Mutating a nanobody against a YdhG-like protein

The target was a YdhG-like domain-containing protein from Devosiaceae.

Target sequence: MVADLLQIVRSFPQPVADLAQNLALTLLSVRPDLDAKARLGWGSVNYRHPTAGFVCAIFPMEDHVSLVFEHGRLLSSPLLEGDGKQVRFIRFEPGTPIPEDEIAILLAEAIALKA

Starting nanobody, numbered sequentially like the target: EVQLVESGGGLVQAGGSLRLSCVASGILIRDSVLAWYRQPPGNERDWVATIAPKGTEYADSVKGRFTVSRDNAKNTLYLQMNSLEPEDTATYYCWDFFTEIWGQGTLVTVSS

Modelled complex:
Amino acid sequence: MVADLLQIVRSFPQPVADLAQNLALTLLSVRPDLDAKARLGWGSVNYRHPTAGFVCAIFPMEDHVSLVFEHGRLLSSPLLEGDGKQVRFIRFEPGTPIPEDEIAILLAEAIALKA
Amino acid sequence: EVQLVESGGGLVQAGGSLRLSCVASGILIRDSVLAWYRQPPGNERDWVATIAPKGTEYADSVKGRFTVSRDNAKNTLYLQMNSLEPEDTATYYCWDFFTEIWGQGTLVTVSS
Repeated sequence: MVADLLQIVRSFPQPVADLAQNLALTLLSVRPDLDAKARLGWGSVNYRHPTAGFVCAIFPMEDHVSLVFEHGRLLSSPLLEGDGKQVRFIRFEPGTPIPEDEIAILLAEAIALKA
Repeated sequence: EVQLVESGGGLVQAGGSLRLSCVASGILIRDSVLAWYRQPPGNERDWVATIAPKGTEYADSVKGRFTVSRDNAKNTLYLQMNSLEPEDTATYYCWDFFTEIWGQGTLVTVSS
């Protein structure tokens, strides 16, 4: 996981790289049962659950980090953005605290939808 | 409103080349994850290539022959297709991951 994330973030500005790493640590803390894998061509770290499959992905961008849920339309958090058919995401800005409790609820919901 | 418009398709002989374009509006392609898909006649859409702000990825069937690129100033995505084969015949679509918007497609026909 750490090596995968470092490969992704090394080409992004340091505030974004730090935020993405903090988000990854938060995901590990909340759901240590998720398996992280880098998609270098996509610039993302994808998280899969052993039985639910793909759950979410971290996408660092030039000035922010997005946490993306492929079936996010079915999730109930006010943090979710997006106008797609299914895909929703949470935009995190450097300097803004990561809301761990809300993320824990979202991850539990996302896993339950696929179980 | 997000819109993706493909162009550049046409008839080409096997071994030839084509360059497809996808002009975006309503999003900035520099901040997007974009992809090319293709739909052969009578078949499902197949993934071809993806471009992200800091990376690209290709389907095995097109590696070494196709190149995805972008021009951020023109907000345009490109697909350079070389060494075309009859099996590359399809309608080619661009697609944006975050908005899940598809273009209307451009037809490529590769004759043997």

All structures and binding effects below were computed, and none was measured.

The first mutant was Phe97Gln+Phe98Tyr+Glu100Asn, in the binder's CDR3. The phenylalanines had covered target Trp42, Phe59, Met61, Val68, Val87 and Phe89, while Glu100 hydrogen-bonded to the backbone of target Lys85, Gln86 and Val87. When these mutations were introduced, the predicted complex was far weaker. No reliable pose emerged. Added polarity probably suited this hydrophobic patch poorly, though no single mutation could be blamed.

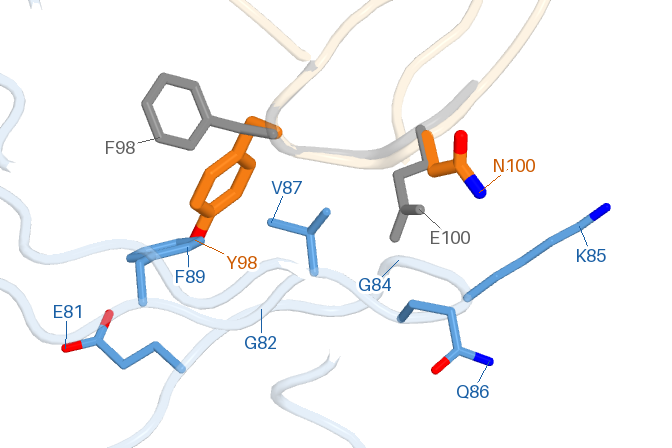
Phe98Tyr and Glu100Asn overlaid on the earlier pose near target Lys85, Val87 and Phe89, with old side chains gray, new ones orange and target residues blue. In every panel, a dashed line is a polar contact in that particular model; the discussion ignores those that don't recur across predictions.

Gly55Ala changed a CDR2 glycine that grazed target Leu40 and Gly41. The prediction flagged a possible affinity gain, and this mutant became the template. Alanine rested against target Gly41, its methyl group perhaps filling a small gap. Binder Pro53 also reached target Phe12 and Met61, and binder Lys54 formed a salt bridge with target Glu62, although binder Glu57 lost its hydrogen bond to target Trp42.

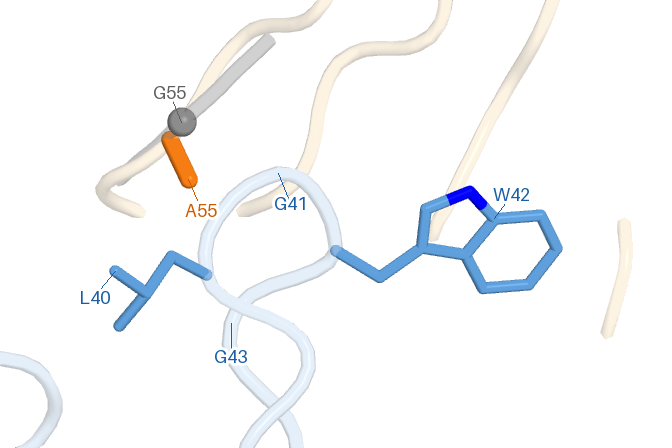
Gly55Ala beside target Leu40, Gly41 and Trp42.

Pro53Ile replaced the CDR2 proline lying against target Phe12 and Met61. With this swap, the nanobody ended up a weaker predicted binder. Isoleucine kept both contacts, but binder Phe98 parted from target Phe89. Proline's rigid ring may have helped set the binder's orientation.

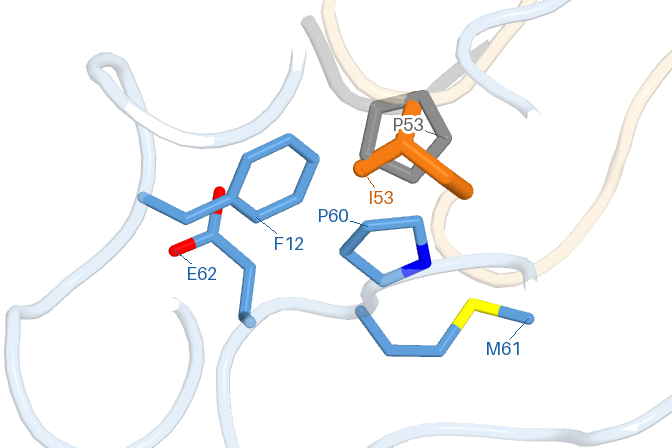
Pro53Ile beside target Phe12 and Met61.

Thr50Gly+Glu57Gln+Glu100Leu altered residues touching target Trp42, Gly41 and the Lys85 to Val87 loop, respectively. Once these mutations were made, the modelled interaction was severely undermined, with no dependable pose. Leucine's side chain cannot accept hydrogen bonds and glycine offers little packing surface, so either could have contributed.

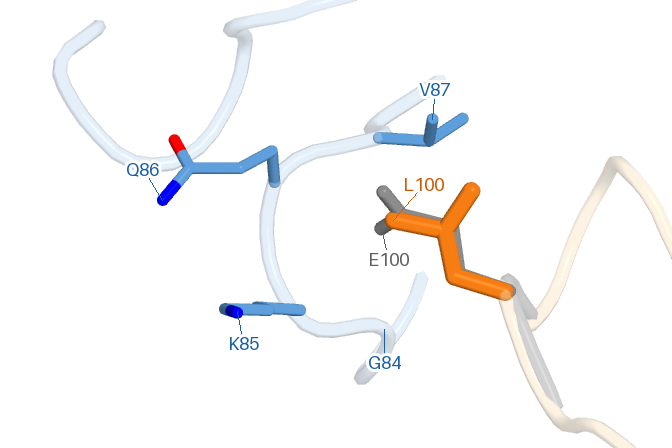
Glu100Leu overlaid on the earlier pose beside target Gly84 to Val87.

Thr56Val changed a CDR2 residue that only brushed target Gly41. When it was introduced, the predicted complex was about as tight as before, and the template was kept. Valine made the same marginal contact, suggesting that the threonine hydroxyl mattered little.

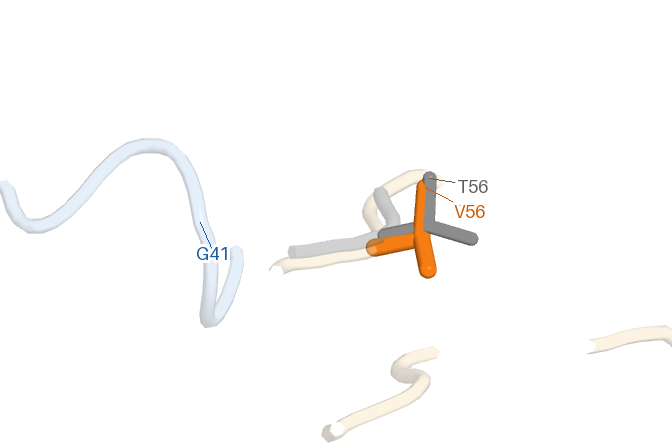
Thr56Val near target Gly41.

Phe97Val replaced the CDR3 ring seated against target Trp42, Phe59 and Val68. The prediction flagged a possible affinity loss. Valine retained only the tryptophan contact, and binder Phe98 lost target Phe89. Though hydrophobic, valine was probably too short to span the patch.

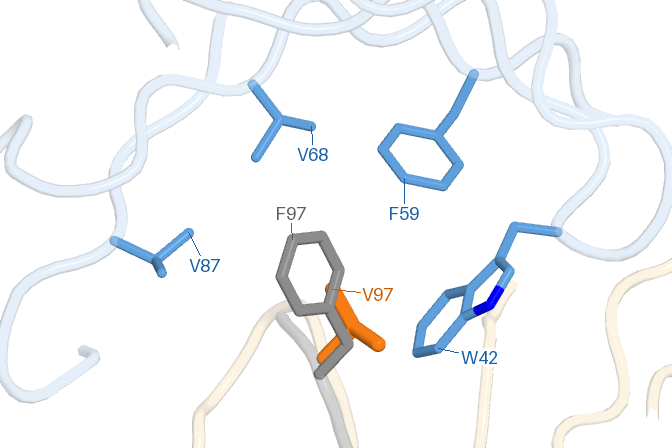
Phe97Val among target Trp42, Phe59 and Val68.

Next came Lys54Arg+Glu57Asp+Phe97Tyr. The lysine had touched target Ser11, Phe12 and Glu62, the glutamate target Gly41, and the phenylalanine target Trp42, Phe59 and Val68. With these swaps, the nanobody ended up a stronger predicted binder and became the template. Those contacts survived, while Arg54 added a hydrogen bond to the backbone of target Ser11, and Tyr97 added one to target Glu70. Gaining polar bonds without sacrificing packing plausibly helped, but the mutations were not tested separately.

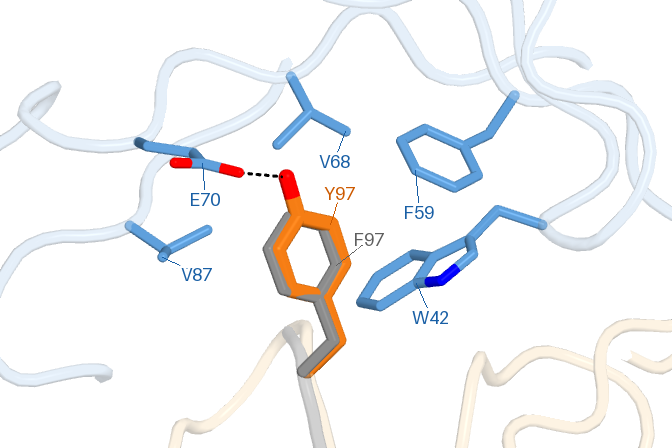
Phe97Tyr among target Trp42, Phe59, Val68 and Glu70.

Thr50Val changed a CDR2 residue resting on target Trp42. Once it was made, the modelled interaction was strengthened, and the mutation was carried forward. Valine touched the same tryptophan. It has threonine's shape with a methyl in place of the hydroxyl, which probably made it a better neighbor for the aromatic ring.

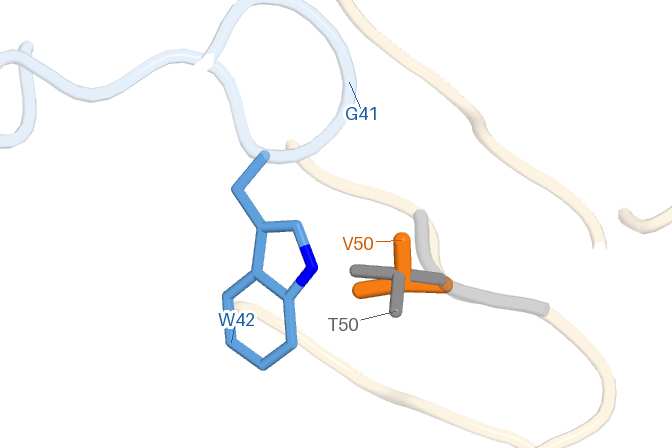
Thr50Val beside target Gly41 and Trp42.

Tyr97Ser replaced the tyrosine that contacted target Trp42, Phe59 and Val68 and bonded to target Glu70. When it was introduced, the predicted complex was weaker. Serine merely skimmed target Trp42 and Val87. A hydroxyl was apparently of little use without the ring to supply reach and packing.

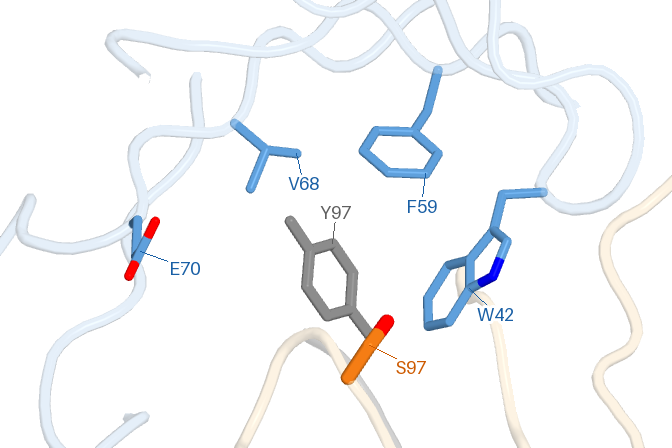
Tyr97Ser among target Trp42, Phe59, Val68 and Glu70.

Val33Gln+Arg54Asn+Phe98Thr involved all three CDRs. The valine had touched target Trp42 and Phe59, the arginine target Ser11, Phe12 and Glu62, and the phenylalanine a target surface including Phe59, Val68 and Phe89. The prediction flagged a possible large affinity loss, and the binder could not be placed with confidence. Removing hydrophobic surface and a salt bridge together was a likely cause.

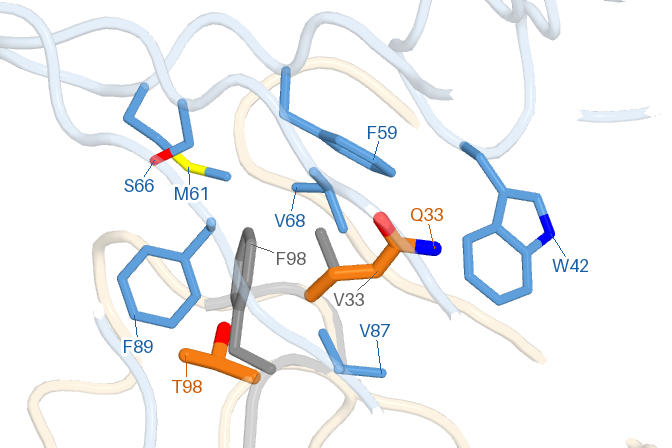
Phe98Thr and Val33Gln overlaid on the earlier pose near target Trp42, Phe59 and Phe89.

Ser32Thr+Phe98Leu changed a CDR1 serine grazing target Met61 and the ring contacting target Phe59, Met61, Ser66, Val68 and Phe89. With these swaps, the nanobody ended up a stronger predicted binder, and both entered the template. Thr32 stayed marginal, Leu98 kept only target Val68 and Phe89, and binder Arg30 reached target Glu62. The contacts did not readily explain the gain or show which mutation produced it.

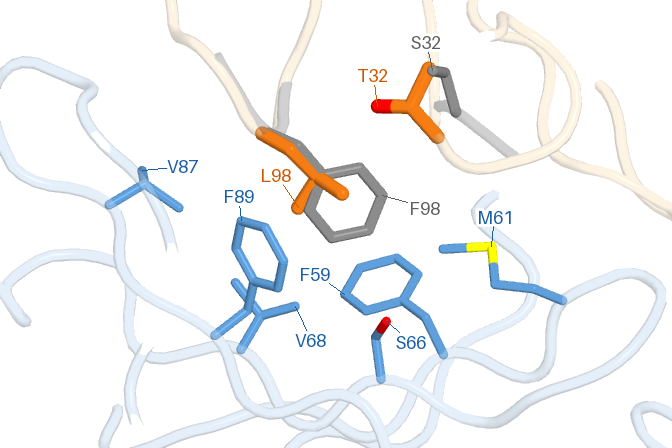
Phe98Leu and Ser32Thr near target Met61, Val68 and Phe89.

Pro53Phe again replaced the proline against target Phe12 and Met61. Once it was made, the modelled interaction was severely undermined. Phenylalanine kept those partners and added target Glu62, but binder Arg30 lost its contact with that glutamate, and binder Arg54 lost both its salt bridge and its bond to target Ser11. The bulky ring probably displaced the arginines.

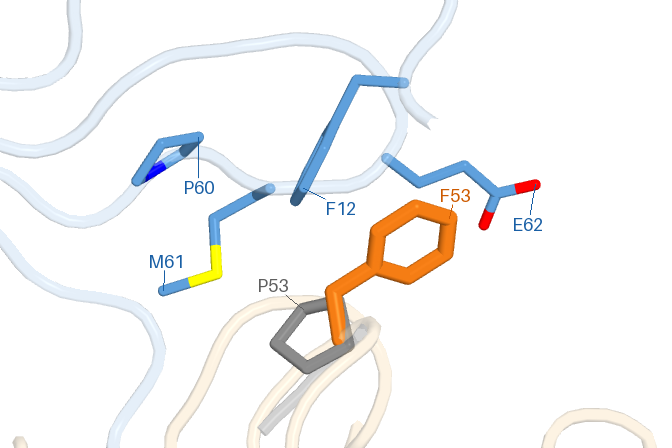
Pro53Phe beside target Phe12, Met61 and Glu62.

Val50Phe changed the valine lying on target Trp42. When it was introduced, the predicted complex was weaker. Phenylalanine touched the tryptophan, as binder Ala55 now did, but binder Val33, Trp95 and Tyr97 all lost it. The larger side chain seemed to crowd out its neighbors.

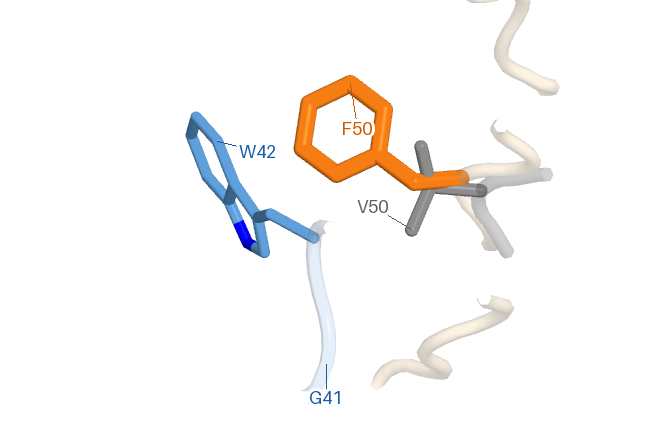
Val50Phe beside target Gly41 and Trp42.

Val33Glu altered the CDR1 residue against target Trp42 and Phe59. The prediction flagged a possible large affinity loss, and no trustworthy pose was found. Burying a charge against aromatic rings would strip away its water without supplying a partner, which likely explained the result.

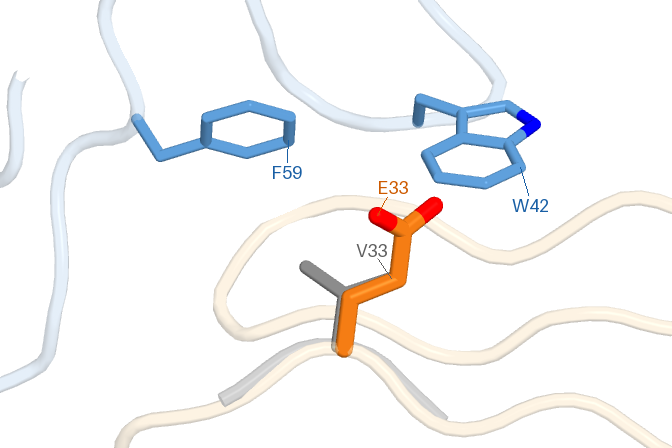
Val33Glu overlaid on the earlier pose beside target Trp42 and Phe59.

Val50Gly returned to the valine on target Trp42. With this swap, the nanobody ended up a weaker predicted binder. Glycine hardly reached the tryptophan, which traded binder Trp95 and Tyr97 for binder Trp47 and Ala55. The packing had probably rearranged around the vacated space.

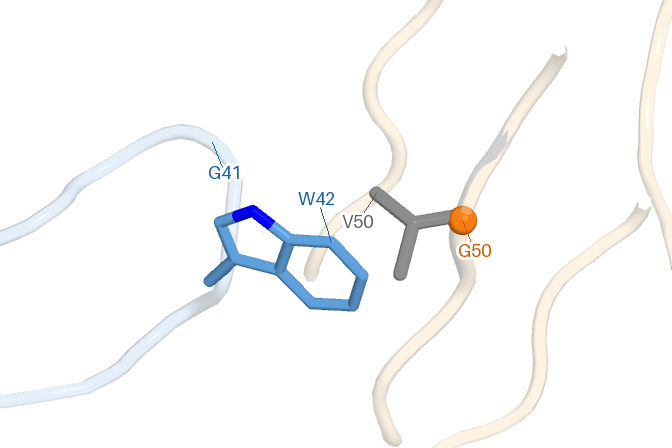
Val50Gly beside target Gly41 and Trp42.

Asp31Ile+Thr32Gly+Leu98Lys followed. The aspartate had touched target His64 and formed a salt bridge with target Arg91, the threonine had brushed target Met61, and the leucine had contacted target Val68 and Phe89. Once these mutations were made, the modelled interaction was severely undermined, leaving the pose uncertain. Removing the salt bridge and placing a charge on a hydrophobic surface were both plausible causes.

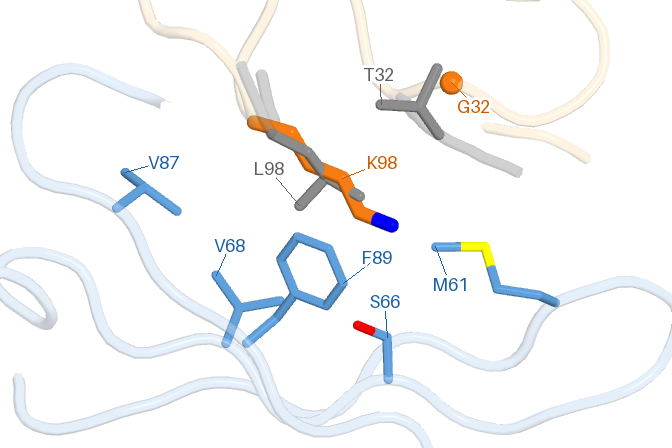
Leu98Lys and Thr32Gly near target Met61, Val68 and Phe89.

Asp31Glu lengthened the CDR1 acid that contacted target His64 and Arg91, close to the like-charged target Asp63. When it was introduced, the predicted complex was weaker. Glutamate kept the same neighbors and the salt bridge, so the contacts offered no explanation.

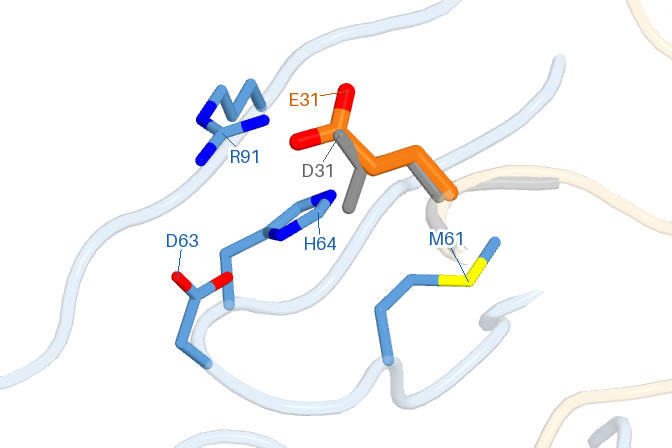
Asp31Glu among target Asp63, His64 and Arg91.

Arg54Gln+Tyr97Ser replaced the arginine bonded to target Ser11 and Glu62 and the tyrosine spanning target Trp42, Phe59, Val68 and Glu70. The prediction flagged a possible large affinity loss. The binder shifted, leaving its Gln54 grazing target Asp83 and its Ser97 grazing target Phe54. Tyr97Ser alone had cost less on an earlier template, suggesting that the arginine helped hold the pose.

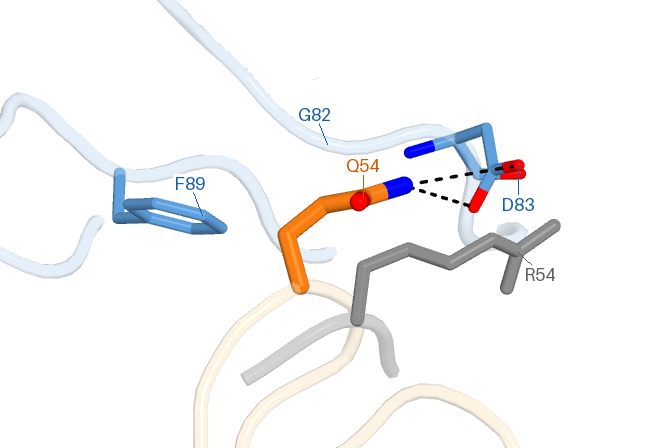
Arg54Gln near target Gly82, Asp83 and Phe89, with the old binder overlaid on the new pose.

Thr32Ala+Asp57Glu changed the threonine skimming target Met61 and the aspartate against target Gly41. With these swaps, the nanobody ended up a weaker predicted binder. Ala32 made no consistent target contact, while Glu57 still touched the glycine. These small differences did not reveal which mutation was responsible.

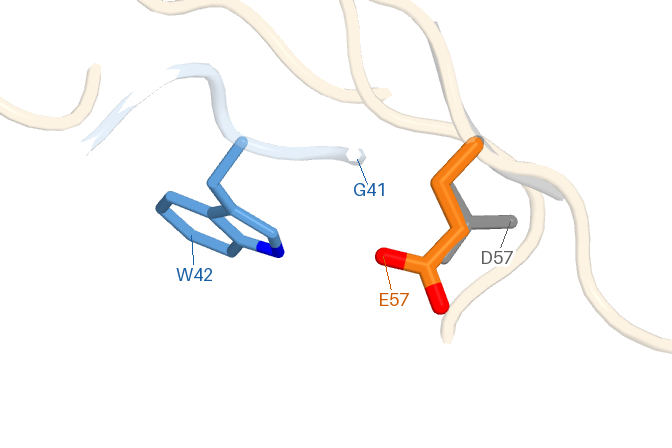
Asp57Glu beside target Gly41 and Trp42.

The best design overall carried Ser32Thr+Thr50Val+Lys54Arg+Gly55Ala+Glu57Asp+Phe97Tyr+Phe98Leu. It was predicted to bind far better than the starting nanobody, with a confidently modelled interface.

Final sequence: EVQLVESGGGLVQAGGSLRLSCVASGILIRDTVLAWYRQPPGNERDWVAVIAPRATDYADSVKGRFTVSRDNAKNTLYLQMNSLEPEDTATYYCWDYLTEIWGQGTLVTVSS

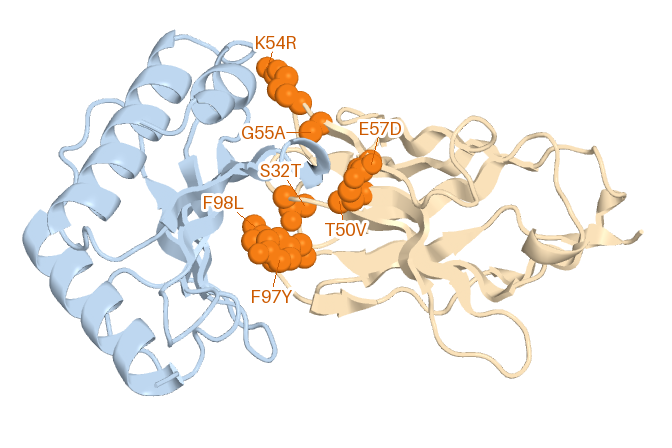
The whole final complex, with the target pale blue, the binder pale orange and side chains that differ from the start as orange spheres.

The predictions favored a closely fitted hydrophobic center over target Trp42, Phe59, Val68 and Phe89. On the binder, that meant compact valines at 33 and 50, an aromatic ring at 97, where tyrosine also reached target Glu70, and a nonpolar residue such as leucine at 98. In CDR2 they preferred proline at 53 and alanine over glycine at 55.

Around that center, the favored design paired binder Arg54 with target Ser11 and Glu62, binder Asp31 with target Arg91, and binder Glu100 with the target backbone from Lys85 to Val87, although positions 54 and 100 were never mutated alone. The predictions argued against a negative charge at binder position 33, bulk at 50 or 53, glycine at 50, a short side chain at 97 and a longer acid at 31.